# Designing a minibinder against a Chloroflexota archease domain protein

The target is an archease domain-containing protein from Chloroflexota.

Target sequence: MNGYKEVEHTADIALQVWAEDFYTLLRKAAEGLYALMGVKLATASTLQRLFTLPQGSKETILVDFLTELLFLVEEDGLFLSGFCFDASQDAISVRSTGEKILTLSREIKAVTFHNLHVETTDQGFSTTITFDV

Starting binder sequence: DELYVRSALERRGFNKAEQDVLVPQFEQVEDALMRELGVSELTDEQLHNALQEFIKEARAAKAAAQ

Predicted complex (target, then binder):
Amino acid sequence: MNGYKEVEHTADIALQVWAEDFYTLLRKAAEGLYALMGVKLATASTLQRLFTLPQGSKETILVDFLTELLFLVEEDGLFLSGFCFDASQDAISVRSTGEKILTLSREIKAVTFHNLHVETTDQGFSTTITFDV
Amino acid sequence: DELYVRSALERRGFNKAEQDVLVPQFEQVEDALMRELGVSELTDEQLHNALQEFIKEARAAKAAAQ
Repeated sequence: MNGYKEVEHTADIALQVWAEDFYTLLRKAAEGLYALMGVKLATASTLQRLFTLPQGSKETILVDFLTELLFLVEEDGLFLSGFCFDASQDAISVRSTGEKILTLSREIKAVTFHNLHVETTDQGFSTTITFDV
Repeated sequence: DELYVRSALERRGFNKAEQDVLVPQFEQVEDALMRELGVSELTDEQLHNALQEFIKEARAAKAAAQ
């Protein structure tokens, strides 16, 4: 089973994410992040986006991945989906489809490491991600 | 650590020559922070946060020079 949901939180906003494997966890985290931001897409053509992330802990990869997504929202107004991950010894290559964002309902400033642990479960992986808003 | 820093700079539009200048500058920031905290290495969170702030400043400086 794979999914995400917003978690009750008194300080900043948090997202709980779970999935059967780590790359599906990244996809669900991306979907959850965009849902927290209230993304609405323009009816426009799609484009391809490619970037790389260094290998590291699952927590670091997750933070770097979501930090890149936030950067692309802020700088280029882009929503990414359709992620393909290709790992080598030193890096993870990420290819995705990009679409222009029409509106956002909430600004997210950063992904944080606050209490971030990617836990192995009977059904795959689970984590709670805290964002600065 | 150097590969991590260069990857982050590359994603933010800094080419190899710019990275060669910026990496030693960030290493100075990193060393100063380690001295302040009394540690021999930063946690992943400390490194990430310091690097994001450094990149923000470097991008602002590059924009101002143009």

All structures and outcomes here come from computational prediction, and none is measured in an experiment.

## The middle of binder helix 3

What does His48→Tyr do to the starting design, our first baseline? The binder's His48 rests against target Val63, Thr67 and Phe113. Predicted binding is much stronger, and this variant becomes the baseline. Tyrosine keeps those contacts and adds a hydrogen bond to Thr67. That bond or the larger ring may account for the gain in this setting.

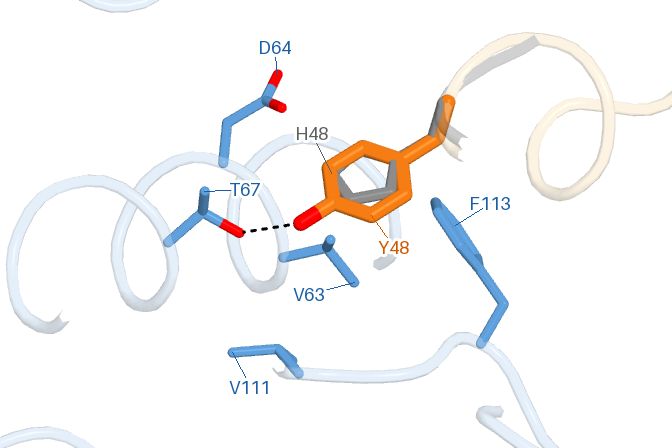
His48→Tyr near target Val63, Thr67 and Phe113, with the old side chain gray, the new one orange and target residues blue. Only one of the repeated predictions is pictured each time, with dashes for its possible hydrogen bonds; a bond that most other predictions lack is treated as absent in the text.

## Along binder helix 1

How does Ser7→Leu/Leu47→Phe fare? Ser7 lies against target Pro54, while Leu47, in helix 3, has no consistent target contact. The pair is strongly disfavored by the calculation and is dropped. Leu7 still meets Pro54, and Phe47 finds no steady partner. Binder Arg11 gains a salt bridge to target Asp64 but leaves Leu53, and binder Tyr4 stops packing against Asp64. The bulkier Phe47 may disturb the binder's own packing, though this variant cannot separate the swaps.

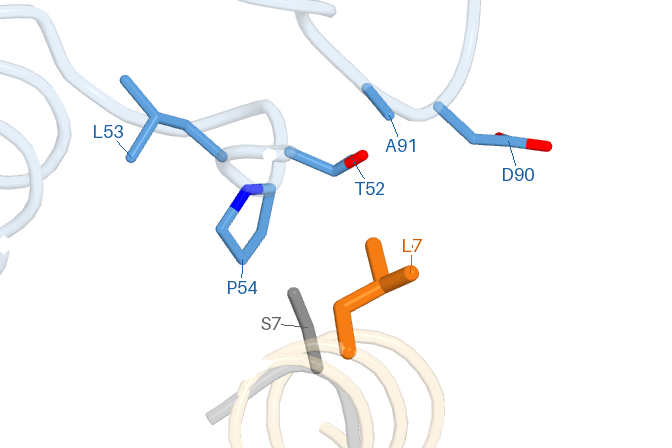
Ser7→Leu near target Thr52, Leu53 and Pro54.

What about Tyr4→His/Arg12→Lys? Tyr4 lies against target Pro54, Thr60 and Asp64, hydrogen-bonding to the last. Arg12 forms a salt bridge with target Glu68 and leans on Phe71. The variant comes out far behind in the prediction, with no reliable placement on the target. Both replacements have less reach, so either could loosen the hold of helix 1.

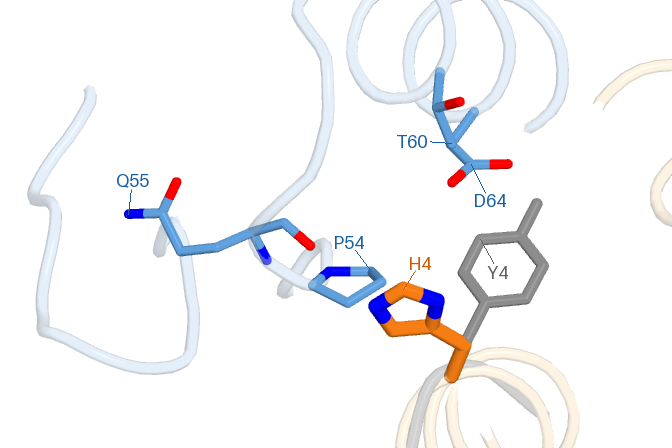
Tyr4→His, laid onto the baseline's pose, with target Pro54, Thr60 and Asp64.

What happens with Leu3→Tyr/Arg12→Tyr? Leu3 touches target Asp90, and Arg12 engages Glu68 and Phe71. The swaps are predicted to be very damaging. The tyrosines keep the contacts with Asp90 and Phe71, but position 12 loses its salt bridge. Binder Arg11 also gives up target Leu53 and its hydrogen bond to the Thr52 backbone, pairing with Asp64. The lost charge is a plausible cause, although Tyr3 may contribute.

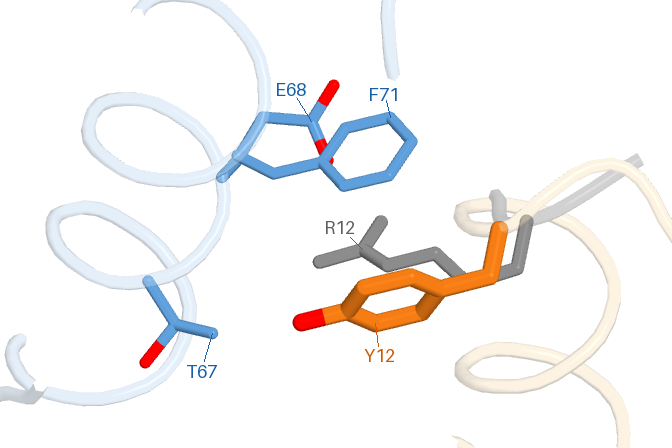
Arg12→Tyr beside target Thr67, Glu68 and Phe71.

And Arg12→Leu on its own? This replaces a partner of both target Glu68 and Phe71 with a hydrophobic side chain. Predicted binding is much weaker, and the binder's position becomes uncertain. Leucine could in principle pack on an aromatic ring, but it is shorter and cannot pair with a carboxylate. This single swap suggests that arginine's charge, reach or both matter here.

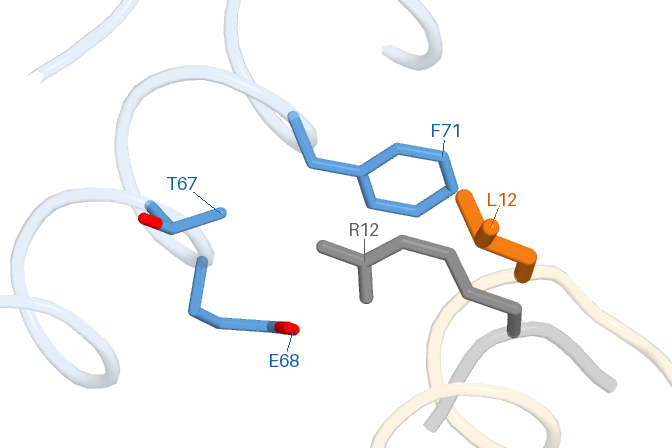
Arg12→Leu beside target Glu68 and Phe71.

## Around target Thr60, Phe71 and Phe113

What follows from Asp44→His/Tyr48→Ala in helix 3? Asp44 hydrogen-bonds to target Thr60 and touches Phe113, while Tyr48 covers Val63, Thr67 and Phe113. The calculation strongly disfavors the variant and yields no trustworthy complex. Alanine probably leaves the largely nonpolar patch under position 48 uncovered, but the effect of His44 is not isolated.

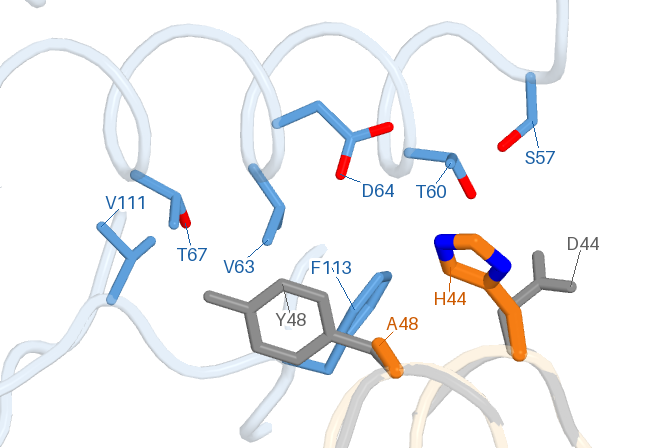
Asp44→His/Tyr48→Ala, laid onto the baseline's pose, with target Thr60, Val63, Thr67 and Phe113.

How does the binder respond to Arg12→Lys/Arg59→Met? These arginines, from helices 1 and 3, both contact target Phe71, and they form salt bridges with Glu68 and Glu75 respectively. The pair is predicted to be very harmful, leaving no dependable binding arrangement. Methionine removes a charge, and neither replacement has arginine's flat guanidinium group, which suits both aromatic rings and carboxylates. Either loss could matter.

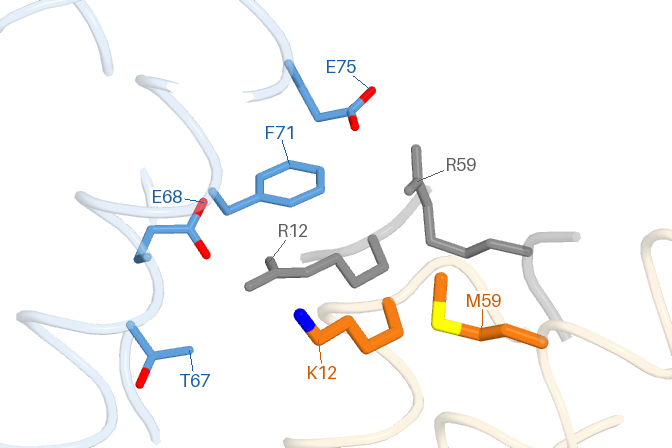
Arg12→Lys/Arg59→Met near target Glu68, Phe71 and Glu75.

What does Glu45→Gln do? Glu45, in helix 3, rests on target Phe113, and the swap removes its charge while keeping its size. Predicted binding is weaker, so the baseline stands. Gln45 keeps the packing and hydrogen-bonds to the Phe113 backbone, but neighboring binder Asp44 loses its bond to target Thr60. The exchange may be a poor one in this setting.

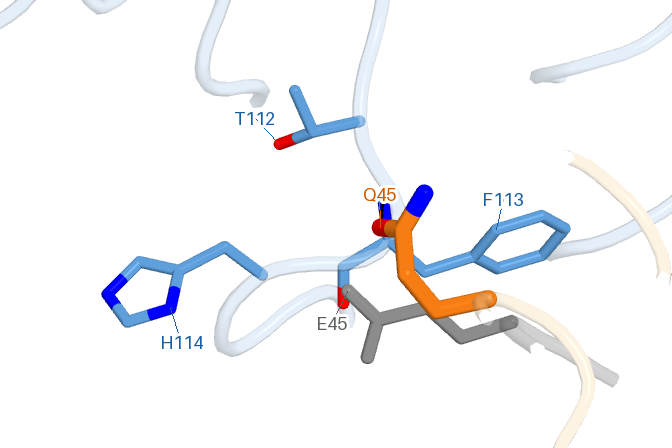
Glu45→Gln beside target Thr112, Phe113 and His114.

What of the combination Ser7→Leu/Glu45→Gln? The old residues touch target Pro54 and Phe113 respectively. This variant comes out ahead in the prediction, and both swaps enter the baseline. Leu7 reaches target Thr52 as well as Pro54, binder Arg11 gains contact with target Phe51, and Gln45 stays on Phe113.

Since Gln45 alone is disfavored, leucine appears to supply the gain in this pairing, probably by covering more of the target strand. That also points toward Phe47 as the problem in the earlier variant carrying Leu7.

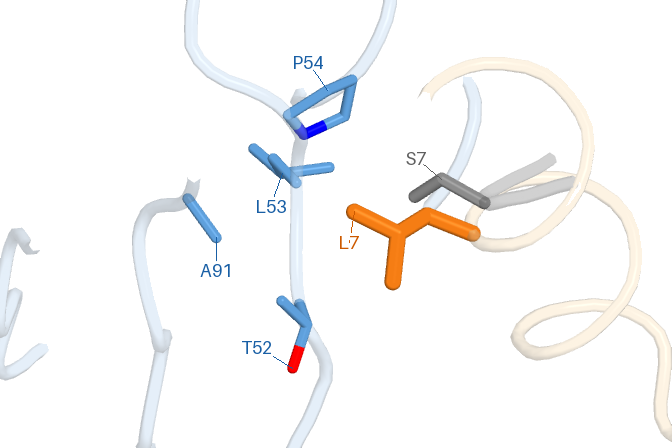
Ser7→Leu beside target Thr52, Leu53 and Pro54.

Where does Tyr4→Arg/Gln45→Tyr lead? Tyr4 sits against target Pro54, Thr60 and Asp64, and Gln45 against Phe113. Predicted binding is far weaker, and the model cannot place the binder with confidence. Arginine might pair with Asp64, but it may be a poor substitute for a ring against proline. A bulky Tyr45 could equally be responsible.

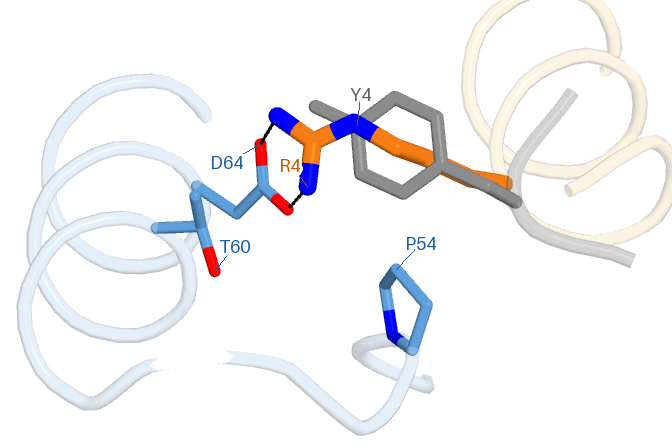
Tyr4→Arg near target Pro54, Thr60 and Asp64.

## The target strand from Phe51 to Pro54

What is the effect of Arg11→Asn/Tyr48→Gly? Arg11, in helix 1, touches target Phe51 and Leu53, hydrogen-bonds to the Thr52 backbone and forms a salt bridge with Glu68. Tyr48 covers Val63, Thr67 and Phe113. The variant is predicted to be very damaging.

Asn11 keeps Phe51 and the backbone bond but loses Leu53 and Glu68, while Gly48 makes no lasting contact. The binder shifts, its Leu3 leaving target Asp90 and its Tyr4 no longer packing on Thr60 or Asp64. Binder Gln45 gains contacts with target Thr112 and the Phe113 backbone, and binder Gln52 with Thr67, but these apparently cannot make up for the trimmed side chains.

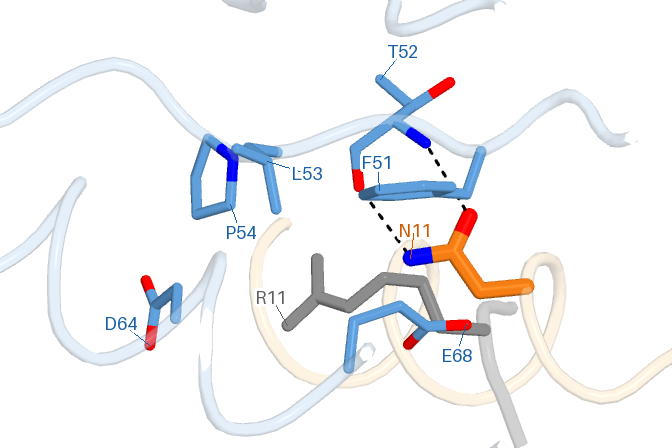
Arg11→Asn near target Phe51, Thr52, Leu53 and Glu68.

How does Leu7→Met/Arg11→Trp compare? Leu7 lies on target Thr52 and Pro54, while Arg11 links the same strand to Glu68. The pair falls far behind in the prediction and has no well-defined placement. Methionine is a fairly mild change, so the likelier cause is tryptophan, which is rigid, bulky and unable to form a salt bridge.

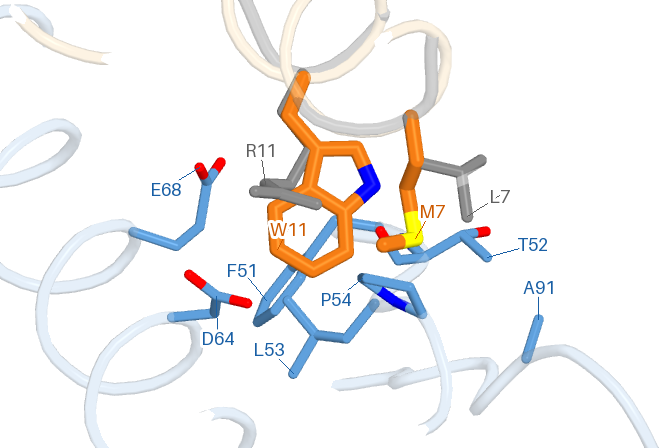
Leu7→Met/Arg11→Trp, laid onto the baseline's pose, with target Phe51, Thr52, Pro54 and Glu68.

What if the swaps are Leu7→Arg/Arg11→Tyr? They replace the same partners of the target strand and Glu68, moving a positive charge one helical turn along. The calculation strongly disfavors this and gives no reliable complex. The charge probably needs to be at position 11 to reach Glu68, and arginine may suit Pro54 less well than leucine does.

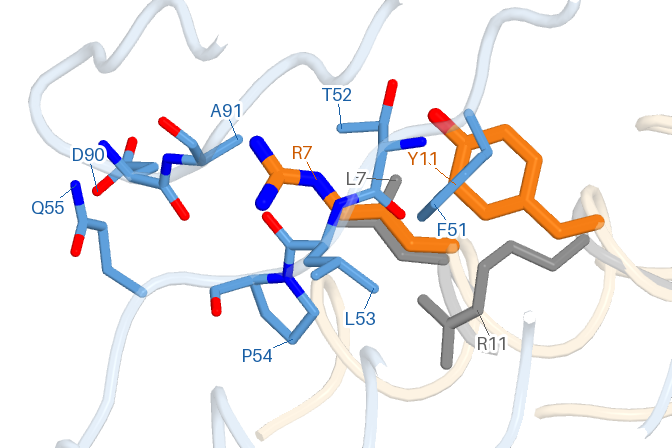
Leu7→Arg/Arg11→Tyr, laid onto the baseline's pose, with target Phe51, Thr52, Leu53 and Pro54.

## Binder helix 3 and its surroundings

What does Tyr48→Pro do? Tyr48 packs against target Val63, Thr67 and Phe113 and hydrogen-bonds to Thr67. Predicted binding is much weaker, with the binder's position unresolved. Proline removes the aromatic ring and lacks the backbone NH that a helix uses for hydrogen bonding, so it may spoil both the contact and the helix.

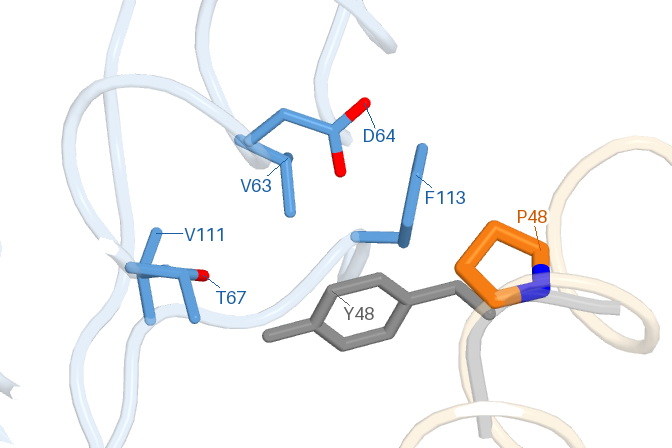
Tyr48→Pro, laid onto the baseline's pose, with target Val63, Thr67 and Phe113.

How does Gln45→Met fare? Gln45 rests on target Phe113, and methionine offers a nonpolar chain of similar length. The swap is predicted to be very harmful. Met45 still packs on Phe113, so the contacts do not explain the drop. A polar tip may simply suit this position better.

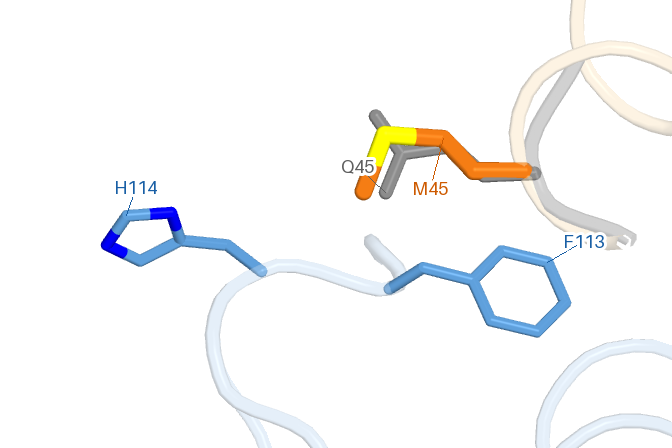
Gln45→Met beside target Phe113 and His114.

What about Tyr48→Asn/Gln52→Tyr? Tyr48 covers target Val63, Thr67 and Phe113, whereas Gln52, a turn further along, only grazes Thr67. The variant comes out far behind in the prediction, without a convincing complex. Asparagine is probably too small to cover the patch, and a ring at position 52 does not appear to substitute, or may itself interfere.

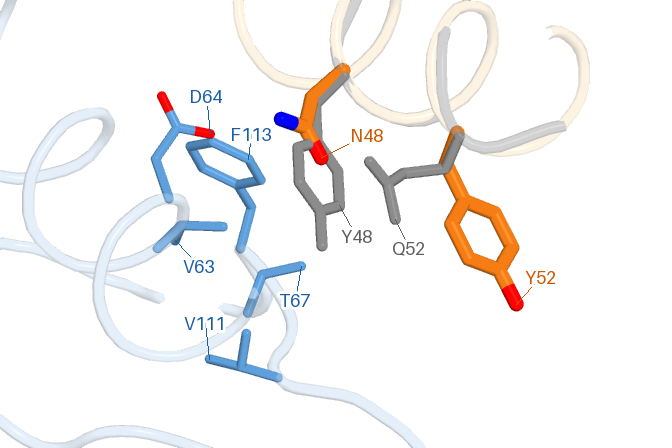
Tyr48→Asn/Gln52→Tyr, laid onto the baseline's pose, with target Val63, Thr67 and Phe113.

Over on helix 1, what happens with Tyr4→Phe/Arg12→Lys? Tyr4 packs on target Pro54 and Thr60 and hydrogen-bonds to Asp64, while Arg12 meets Glu68 and Phe71. Though conservative, the swaps are predicted to be very damaging, and the binder has no secure placement. Phenylalanine lacks the hydroxyl that can bond to Asp64. However, every variant carrying Lys12 fares badly, so the hydroxyl's own value remains uncertain.

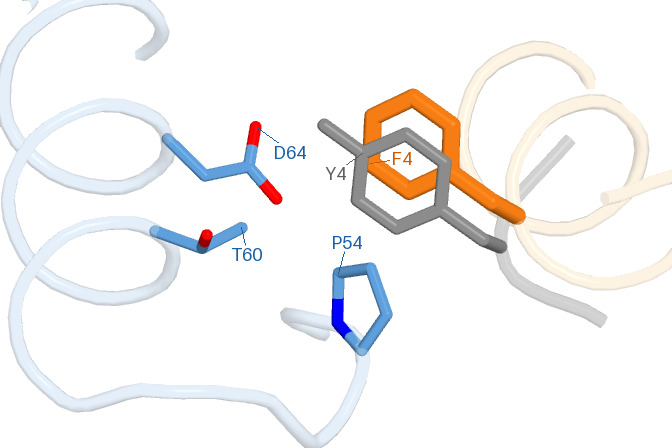
Tyr4→Phe near target Pro54, Thr60 and Asp64.

What results from Met34→Gln/Tyr48→His? Met34, in helix 2, has no consistent target contact, while Tyr48 covers Val63, Thr67 and Phe113 and hydrogen-bonds to Thr67. Predicted binding is stronger, and the variant becomes the baseline. His48 keeps the packing without that bond, Gln34 has no steady target partner, and binder Gln45 gains a hydrogen bond to the target's Phe113 backbone.

The contacts do not fully explain this, since tyrosine earlier outperforms histidine and the Gln45 bond also appears in disfavored variants. Gln34 may act indirectly, or the preferred ring may depend on the swaps made since. Neither change can be credited alone.

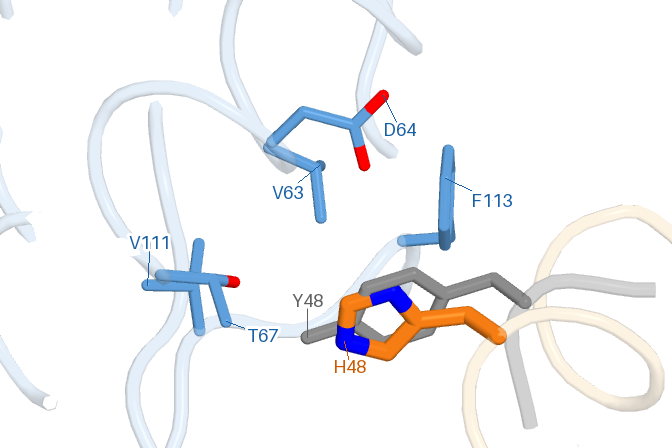
Tyr48→His near target Val63, Thr67 and Phe113.

What does Arg59→Lys do? Arg59 leans on target Phe71 and forms a salt bridge with Glu75. The swap is disfavored by the calculation and is not kept. Lys59 only brushes those residues, suggesting that positive charge alone cannot replace arginine's reach and flat end group.

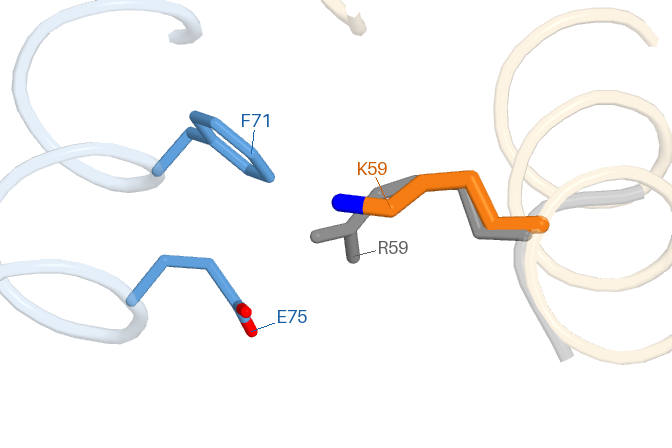
Arg59→Lys beside target Phe71 and Glu75.

## The interface as a whole

The best design overall carries Ser7→Leu/Met34→Gln/Glu45→Gln, with position 48 back at histidine. Its predicted binding is much stronger than that of the starting design, and its interface is modelled with confidence.

Final binder sequence: DELYVRLALERRGFNKAEQDVLVPQFEQVEDALQRELGVSELTDQQLHNALQEFIKEARAAKAAAQ

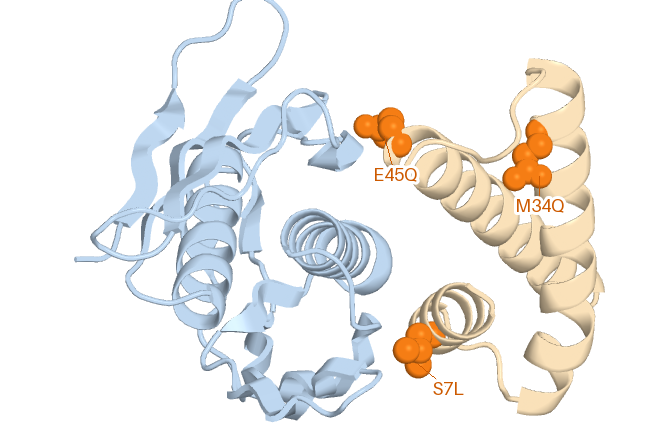
The whole final complex, with the target pale blue, the binder pale orange and side chains that differ from the start as orange spheres.

On binder helix 1, the predictions favor leucine at position 7 over target Thr52 and Pro54, and arginine at 12 against Glu68 and Phe71. They also favor keeping Tyr4 against Pro54, Thr60 and Asp64, and Arg11 between the target strand and Glu68, although these two are only ever changed alongside other residues.

On helix 3, they favor an aromatic ring at position 48 over target Val63, Thr67 and Phe113, either histidine or tyrosine depending on the rest of the binder. Beside Phe113 they favor retaining Asp44 and a polar residue at 45, with glutamine favored in combination with Leu7. Position 59 does best with arginine facing Phe71 and Glu75.

The predictions argue against small residues or proline at 48, methionine at 45, and replacing the interface arginines with uncharged residues or even lysine. Above all, they favor a binder that covers this target's nonpolar patches while keeping arginines within reach of its glutamates.